# Reading the interface of a minibinder and a LuxR-type domain

The target is an HTH luxR-type domain-containing protein from Nocardioidaceae, and the sequence used here may be one domain of it. Its binding site is a largely hydrophobic patch formed by two helical stretches, bordered by loops and charged side chains.

Target sequence: MVDSGRTPAAAGGWDPSADDVRILQLLSEGHTTDVIARRVGLSERTVRRRLRTIADEIGVDSTIEAVVYAVRARLI

Starting minibinder, 79 residues: SEDEWILAFLIRLKKNFKAAFKKKMAAFPKGKKEKEKKFGKLEKKINKLAAKAMKKGRLSEKTFNQFIDVLKKMYKMIF

Predicted complex (target, then binder):
């Protein structure tokens, strides 16, 4: 049972920043990394690094798996 | 069901990737015919996987992983 103060069912210690959630949301909408970077105020290299870090933190091997994880967890 | 919801999301993600791919081919048209052919093959594979899941009324882990593999290939063609 999820805690009333938490939206996702996952309690594995992953606590994404607002930027991370926004990056994943924009990626799921099909935006390119350069557009995402402009929208969130980061460099494209930083966006790519954040996506790799997110995947590592979740324990998946790809950006796409990270997006699906976030959807299943109701973060996006 | 959760399987139906996830399947609908995966199909939507593919549609969004198709739109992004079209934008990329308009902006960077070098090799467009070959890249469109490759992307079309990936889209056909997604459509077959979606049809299989709909027929069974569930999204097996094997079919889910195959969906993810194709989406990864589409992602690399766009980004």
């Amino acid at each position: 049972m999820v805690d009333s103060g938490r939206t996702p069912a996952a309690a594995g210690g992953w606590d994404p920043s607002a930027d991370d959630v926004r990056i994943l949301q924009l990626l799921s909408e099909g935006h390119t990394t350069d557009v995402i970077a402009r929208r969130v105020g980061l460099s494209e290299r930083t966006v790519r690094r954040r996506l790799r870090t997110i995947a590592d933190e979740i324990g998946v091997d790809s950006t796409i798996e990270a997006v699906v994880y976030a959807v299943r967890a109701r973060l996006i | 069901s959760e399987d139906e919801w996830i399947l609908a999301f995966l199909i939507r993600l593919k549609k969004n990737f198709k739109a992004a791919f079209k934008k990329k081919m308009a902006a960077f048209p070098k090799g467009k015919k070959e890249k469109e052919k490759k992307f079309g093959k990936l889209e056909k594979k997604i459509n077959k996987l979606a049809a299989k899941a709909m027929k069974k009324g569930r999204l097996s882990e094997k079919t889910f992983n195959q969906f993810i593999d194709v989406l990864k290939k589409m992602y690399k063609m766009i980004f």

One side of the target's site runs from Leu27 to Thr32. The other holds Ile64, Val67, Val68 and Val71, followed by the basic Arg72 and Arg74.

All structures and binding outcomes here are computed, not measured. Each round compares a variant with the working design, the best one up to that point.

## The valine patch and its basic edge

What is the expected binding outcome of F9L+I68Y? Binder Phe9, in helix 1, rests against target Ser28, Val67 and Val71, while binder Ile68, in helix 3, only grazes target Ile64, Glu65 and Val68.

Binding is predicted to weaken, so the starting design stays. The variant has no reliable pose from which to read contacts. Leucine may underfill the space of the ring, or tyrosine may crowd its neighbors, but the effects cannot be separated.

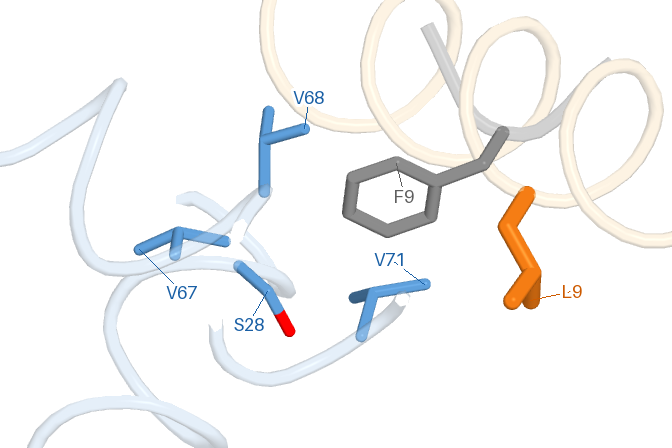
F9L near target Ser28, Val67, Val68 and Val71, with the old side chain gray, the new one orange and target residues blue. Here and below, any dashes link polar atoms that lie close in one sampled model; the text counts only contacts that most of the models share.

Would I6L hurt how this binder sticks to the target? Binder Ile6, in helix 1, only just reaches target Arg72.

No, it is predicted to help, and I6L enters the working design. Leu6 settles against Arg72. Leucine branches farther from the backbone than isoleucine, which may fit better along the nonpolar part of the arginine.

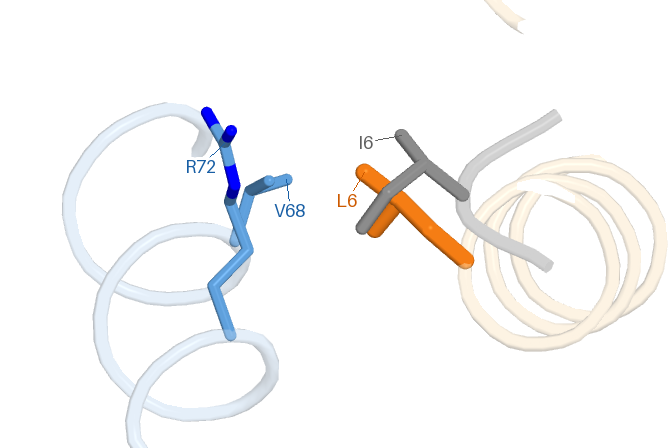
I6L beside target Val68 and Arg72.

What is W5V likely to do to binding? Binder Trp5, also in helix 1, lies against target Val71.

Likely nothing: the prediction is about the same, and Trp5 stays. Val5 makes no lasting contact, while binder Phe64 picks up contact with target Arg72. The large ring apparently contributes little here.

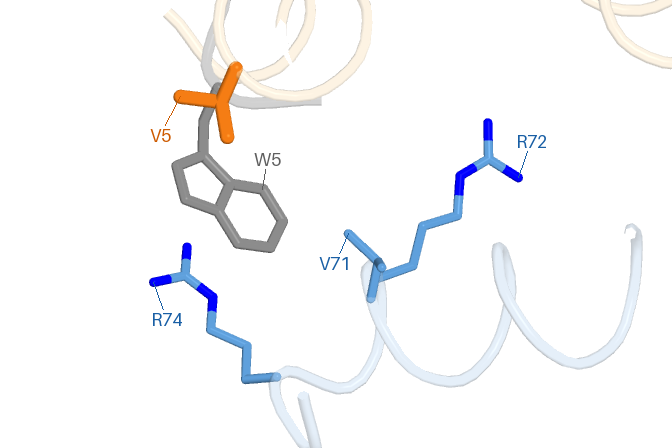
W5V with target Val71, Arg72 and Arg74.

## Helix 1 along the target's Ser28 to Thr32 stretch

If L13M+M74I were adopted, would it be worth keeping? Binder Leu13 touches target Ser28, whereas binder Met74, in helix 3, has no consistent target contact.

Yes, predicted binding improves greatly, and both mutations carry forward. Met13 still touches Ser28, and Ile74 remains without a steady partner. Binder Phe17, Phe64 and Lys72 gain contact with target Gly30, Arg72 and Glu65, respectively, while binder Phe9 loses target Val67. Flexible methionine may let the interface settle, or isoleucine may adjust the binder's own packing; neither can be credited alone.

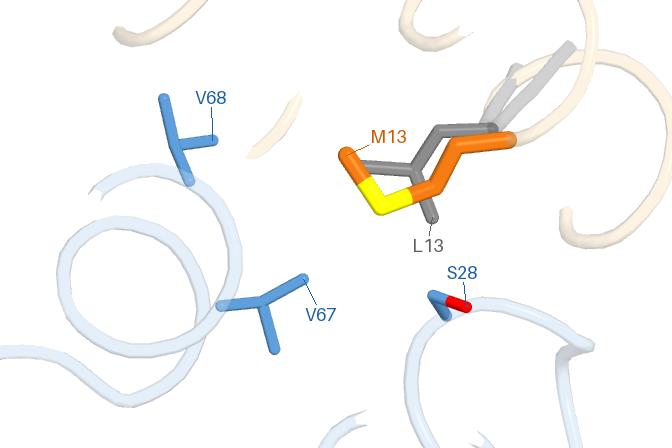
L13M near target Ser28, Val67 and Val68.

Is the binder worse than the working design after A20H? Binder Ala20 sits against Gly30 in a target loop.

Yes, it is predicted to bind far worse, and Ala20 stays. No dependable pose emerges. Glycine permits a close approach to the target backbone, so a gap that suits a methyl group probably cannot hold a histidine ring.

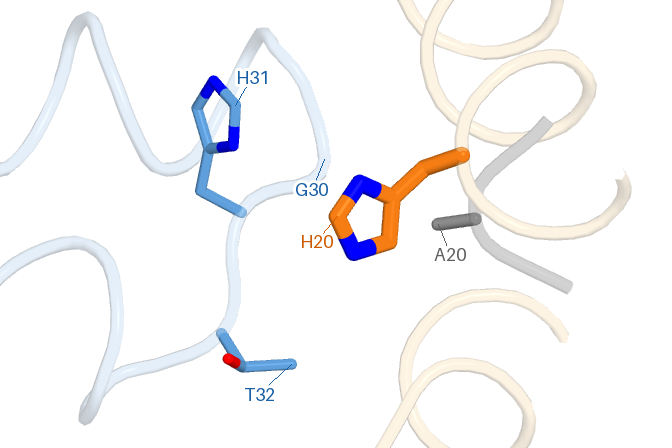
A20H beside target Gly30, His31 and Thr32.

## Around target Ile64 and the Gly30 loop

What binding outcome is expected from L6I+K72N? Binder Leu6 leans on target Arg72. Binder Lys72, in helix 3, lies along target Ser62, Ile64 and Glu65, forming a salt bridge with the last.

Modelled binding declines, and neither mutation is kept. Asn72 hydrogen-bonds to Ser62 and touches Ile64, but the salt bridge is gone. Ile6 still meets Arg72, binder Phe9 regains target Val67, and binder Ile68 and Leu71 gain target Ile64. The lost charge may matter, but isoleucine was already the poorer choice at position 6, so K72N need not be responsible.

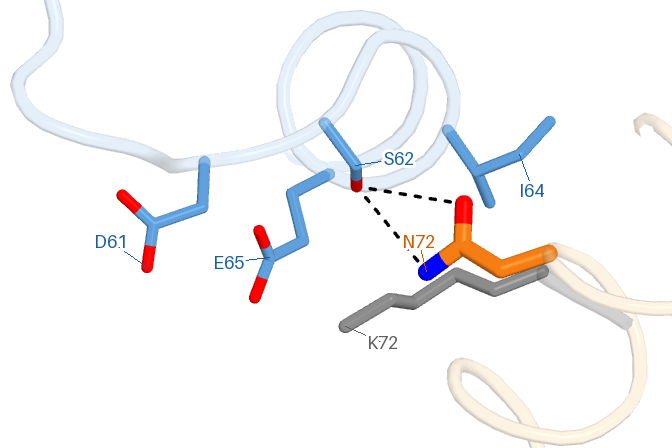
K72N among target Asp61, Ser62, Ile64 and Glu65.

Would F17L hurt the binder's hold? Binder Phe17, in helix 1, spans target Gly30 and Ile64.

Yes, it is predicted to hurt badly, and Phe17 stays. Leu17 touches target Thr32 instead, and the pose shifts. Helix 1 gains contacts with target Glu29, Gly30 and Val67 but gives up others with Val71, Arg72 and Arg74. By reaching both sides of the site, the ring probably helps set the binder's orientation.

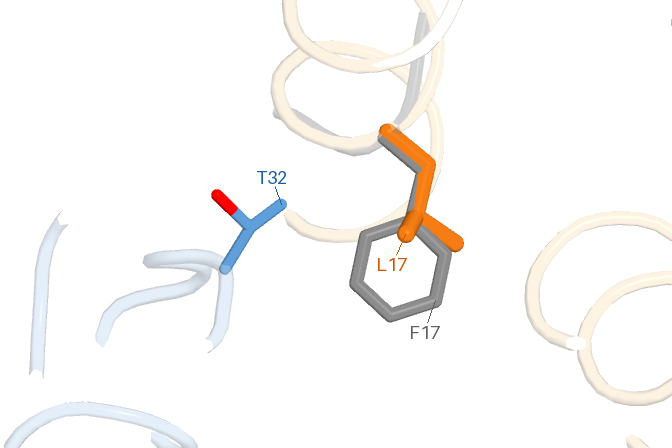
F17L near target Thr32, with the old binder laid onto the new pose.

What is N16M likely to do? Binder Asn16, in helix 1, hydrogen-bonds to the backbone of target Ser28 and rests against target Glu29.

It is predicted to diminish binding sharply and is dropped. The variant cannot be placed with confidence. Methionine has no amide to donate that hydrogen bond, which plausibly removes an anchor.

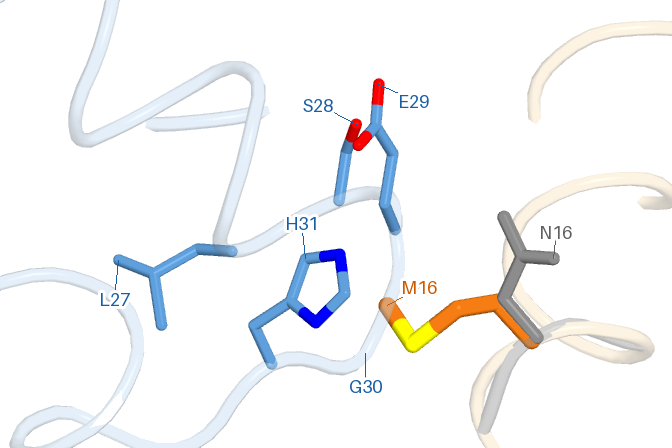
N16M with target Leu27, Ser28, Glu29, Gly30 and His31, the variant laid onto the earlier design's pose.

## The polar borders and a binder loop

Would W5E be worth keeping for binding? In the working design, binder Trp5 contacts target Val71 and Arg74.

Yes, computed binding improves, and W5E is adopted. Glu5 forms a salt bridge with Arg74, and binder Phe9 regains target Val67. Since valine made little difference here, the benefit probably comes from complementary charge more than from removing bulk.

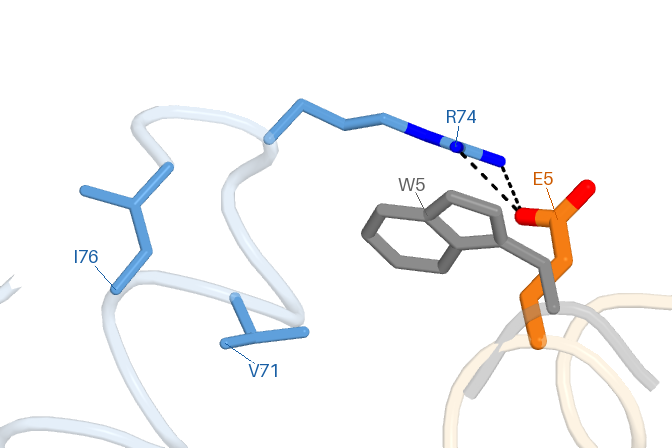
W5E near target Val71, Arg74 and Ile76.

Does N16F make a worse binder than the working design? Binder Asn16 still bonds to the target's Ser28 backbone and touches its Glu29.

Yes, predicted binding is worse, so Asn16 remains. Phe16 keeps contact with Glu29 but cannot make the hydrogen bond. Nonpolar contact seems a poor substitute for that directional interaction.

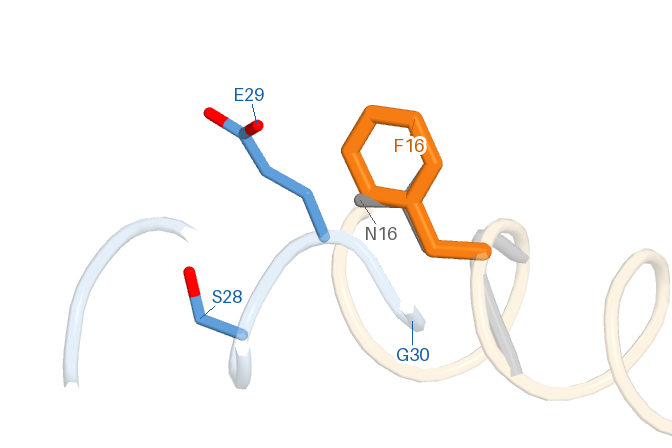
N16F beside target Ser28, Glu29 and Gly30.

What is the expected outcome of F28N? Binder Phe28 lies in a loop and makes no sustained contact with the target.

Predicted binding is essentially unchanged, and the mutation is left out. Asn28 finds no steady partner either, consistent with a position outside the interface.

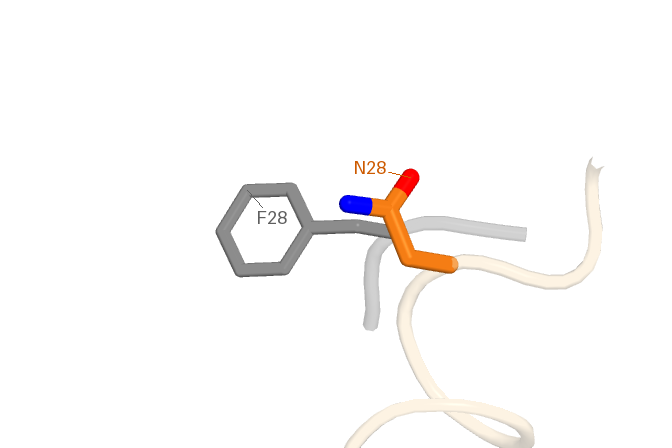
F28N, with no target residue close enough to be drawn.

Would E2D hurt binding? Binder Glu2, at the start of helix 1, only brushes target Arg74.

No, the prediction shows no real effect, and Glu2 stays. Asp2 does form a salt bridge with Arg74, so the contacts alone do not explain the tie. Perhaps either acid supplies a similar attraction.

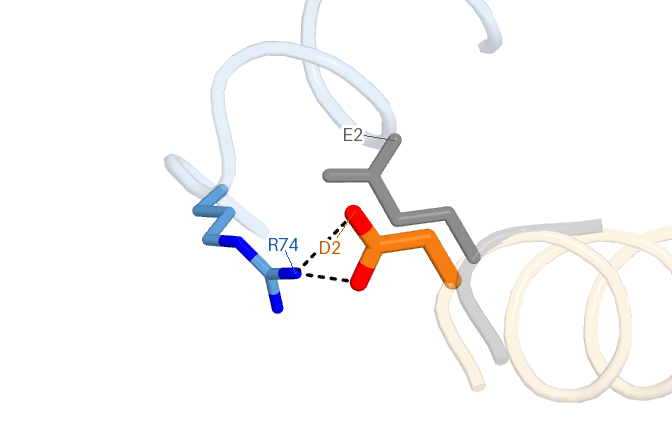
E2D beside target Arg74.

## Helices 1 and 3 across the site

What is K15N+F64L likely to do to binding? Binder Lys15, in helix 1, has no regular target contact, while binder Phe64, in helix 3, presses on target Val68 and Arg72.

The pair is predicted to enhance it, and both join the working design. Asn15 has no steady contact, and Leu64 keeps the same partners. Binder Leu6 gains target Val71, and binder Glu61 forms a salt bridge with target Arg72. Meanwhile, binder Ala20 and Tyr75 lose target Gly30 and Thr63, respectively. The smaller leucine may let its neighbors approach, although a contribution from K15N cannot be excluded.

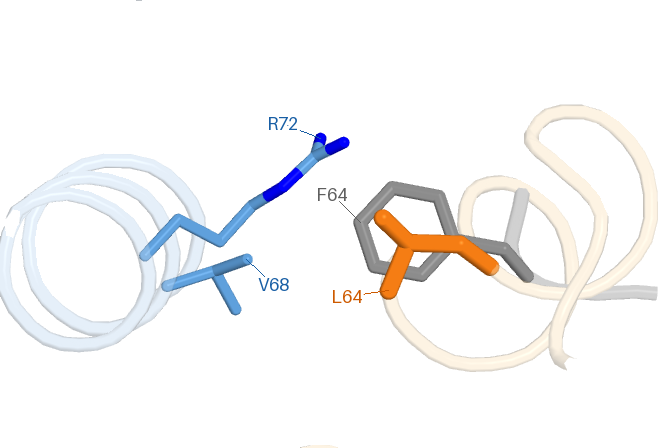
F64L against target Val68 and Arg72.

Would N16M be worth keeping in this updated design? Binder Asn16 retains its hydrogen bond to the backbone of target Ser28 and its contact with target Glu29.

No, predicted binding again falls steeply, and Asn16 stays. Met16 loses both interactions and merely skims target Gly30. Together with N16F, this suggests that the position needs its hydrogen bond.

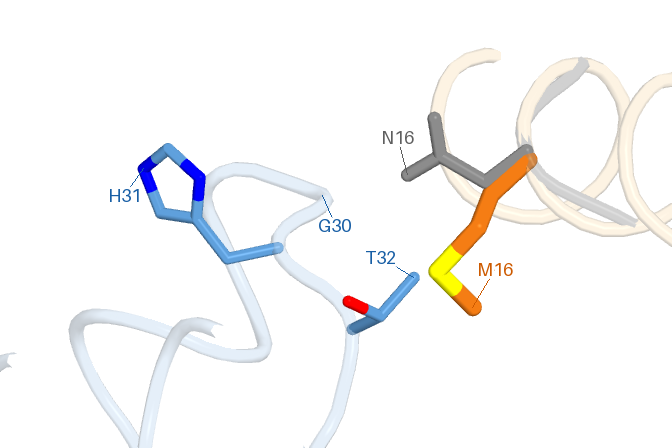
N16M near target Gly30, His31 and Thr32, with the old binder laid onto the new pose.

Is the binder worse after E2K+F17R? Binder Glu2 now forms a salt bridge with target Arg74, and binder Phe17 contacts target Gly30 and Ile64.

Yes, modelled binding is far worse, and the pair is discarded. Lys2 hydrogen-bonds to the backbone of target Arg72 and touches both arginines, but puts positive charge near Arg74. Arg17 retains only Ile64. The pose shifts, and despite new contacts elsewhere, binder Glu5 loses its salt bridge while binder Leu6 and Phe9 leave target Arg72 and Val71. Charge repulsion and the missing ring are both plausible causes.

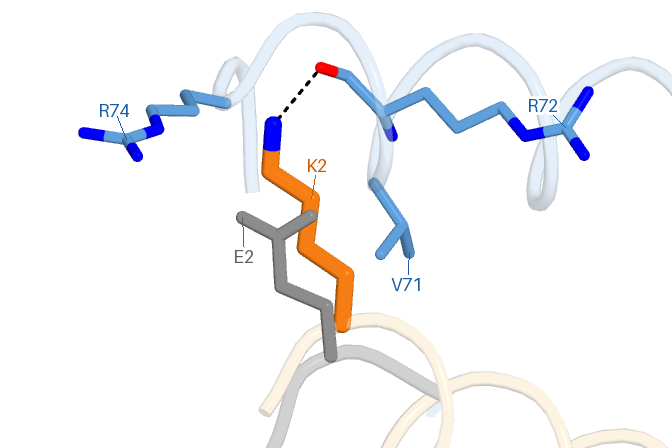
E2K with target Val71, Arg72 and Arg74, the old binder laid onto the new pose.

What outcome is expected from E61A? Binder Glu61, in helix 3, makes a salt bridge with target Arg72.

Computed binding barely changes, and Glu61 stays. Ala61 has no lasting contact, binder Leu64 loses target Val68, and binder Tyr75 regains target Thr63. The bridge may be worth little because water competes for both charges, or the other changes may offset its loss.

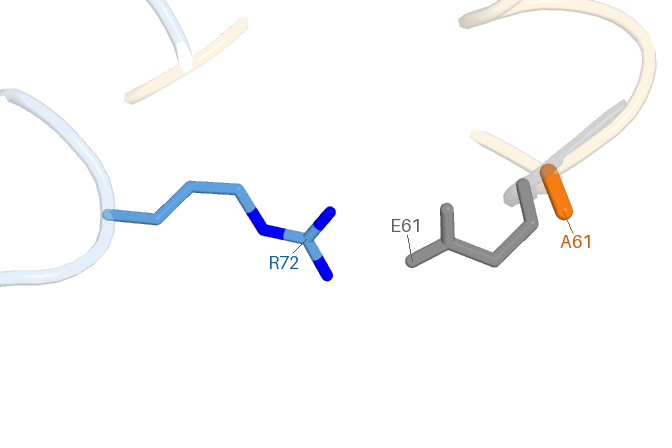
E61A beside target Arg72.

Would I68Y+Y75D hurt how the binder sticks? In helix 3, binder Ile68 now rests on target Val68, and binder Tyr75 on target Leu27 and Ile64.

Yes, a large loss is predicted, and neither mutation is kept. Tyr68 contacts target Ile64, Glu65 and Val68, while Asp75 has no stable partner. The pose moves: helix 1 makes some new contacts but loses its salt bridges to target Arg74 and the contact between binder Leu6 and target Arg72. Tyr68 may act as a wedge, and aspartate is ill suited to a hydrophobic surface, but neither change is tested alone.

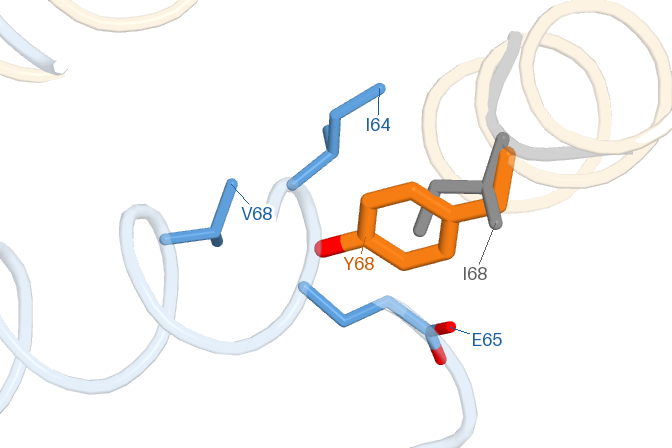
I68Y with target Ile64, Glu65 and Val68, the old binder laid onto the new pose.

## The whole interface

The best design in the series carries W5E+I6L+L13M+K15N+F64L+M74I. It is predicted to bind far better than the start, and its interface is modelled with confidence.

Its sequence: SEDEELLAFLIRMKNNFKAAFKKKMAAFPKGKKEKEKKFGKLEKKINKLAAKAMKKGRLSEKTLNQFIDVLKKIYKMIF

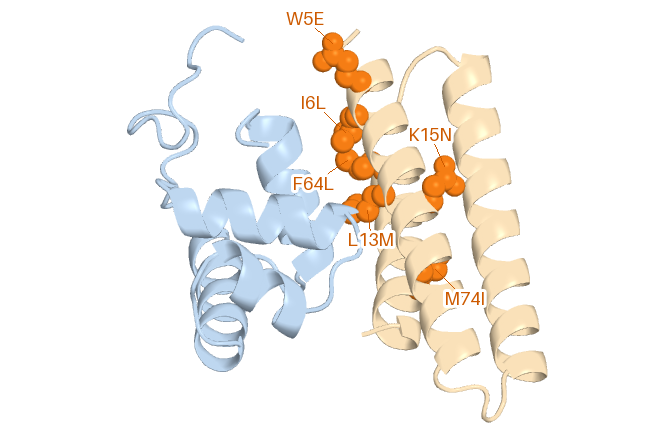
The final complex, with the target pale blue, the binder pale orange and side chains that differ from the start as orange spheres.

The predictions favor a hydrophobic center built from binder helices 1 and 3. In helix 1, Phe9 covers target Ser28, Val67, Val71 and Ile76, Met13 meets target Ser28 and Val67, and Phe17 links target Gly30 to Ile64. From helix 3, Leu64 and Ile68 cover target Val68, while Leu71, Lys72 and Tyr75 gather around target Ile64. Of these binder residues, the aromatic Phe17 has the clearest support, since the others change only in pairs or not at all.

At the borders, the predictions favor asparagine at binder position 16 to bond with the target backbone, a small residue at 20, and leucine over isoleucine at 6. They also favor acids facing target Arg74, with glutamate at binder position 5 and either acid at 2. The salt bridge from binder Glu61 appears dispensable.

They argue against nonpolar replacements for binder Asn16, removal of the ring at 17, and bulk at 20. With less certainty, because the evidence comes from paired mutations, they also disfavor positive charge at 2, a smaller side chain at 9, tyrosine at 68, loss of lysine at 72 and an acid at 75.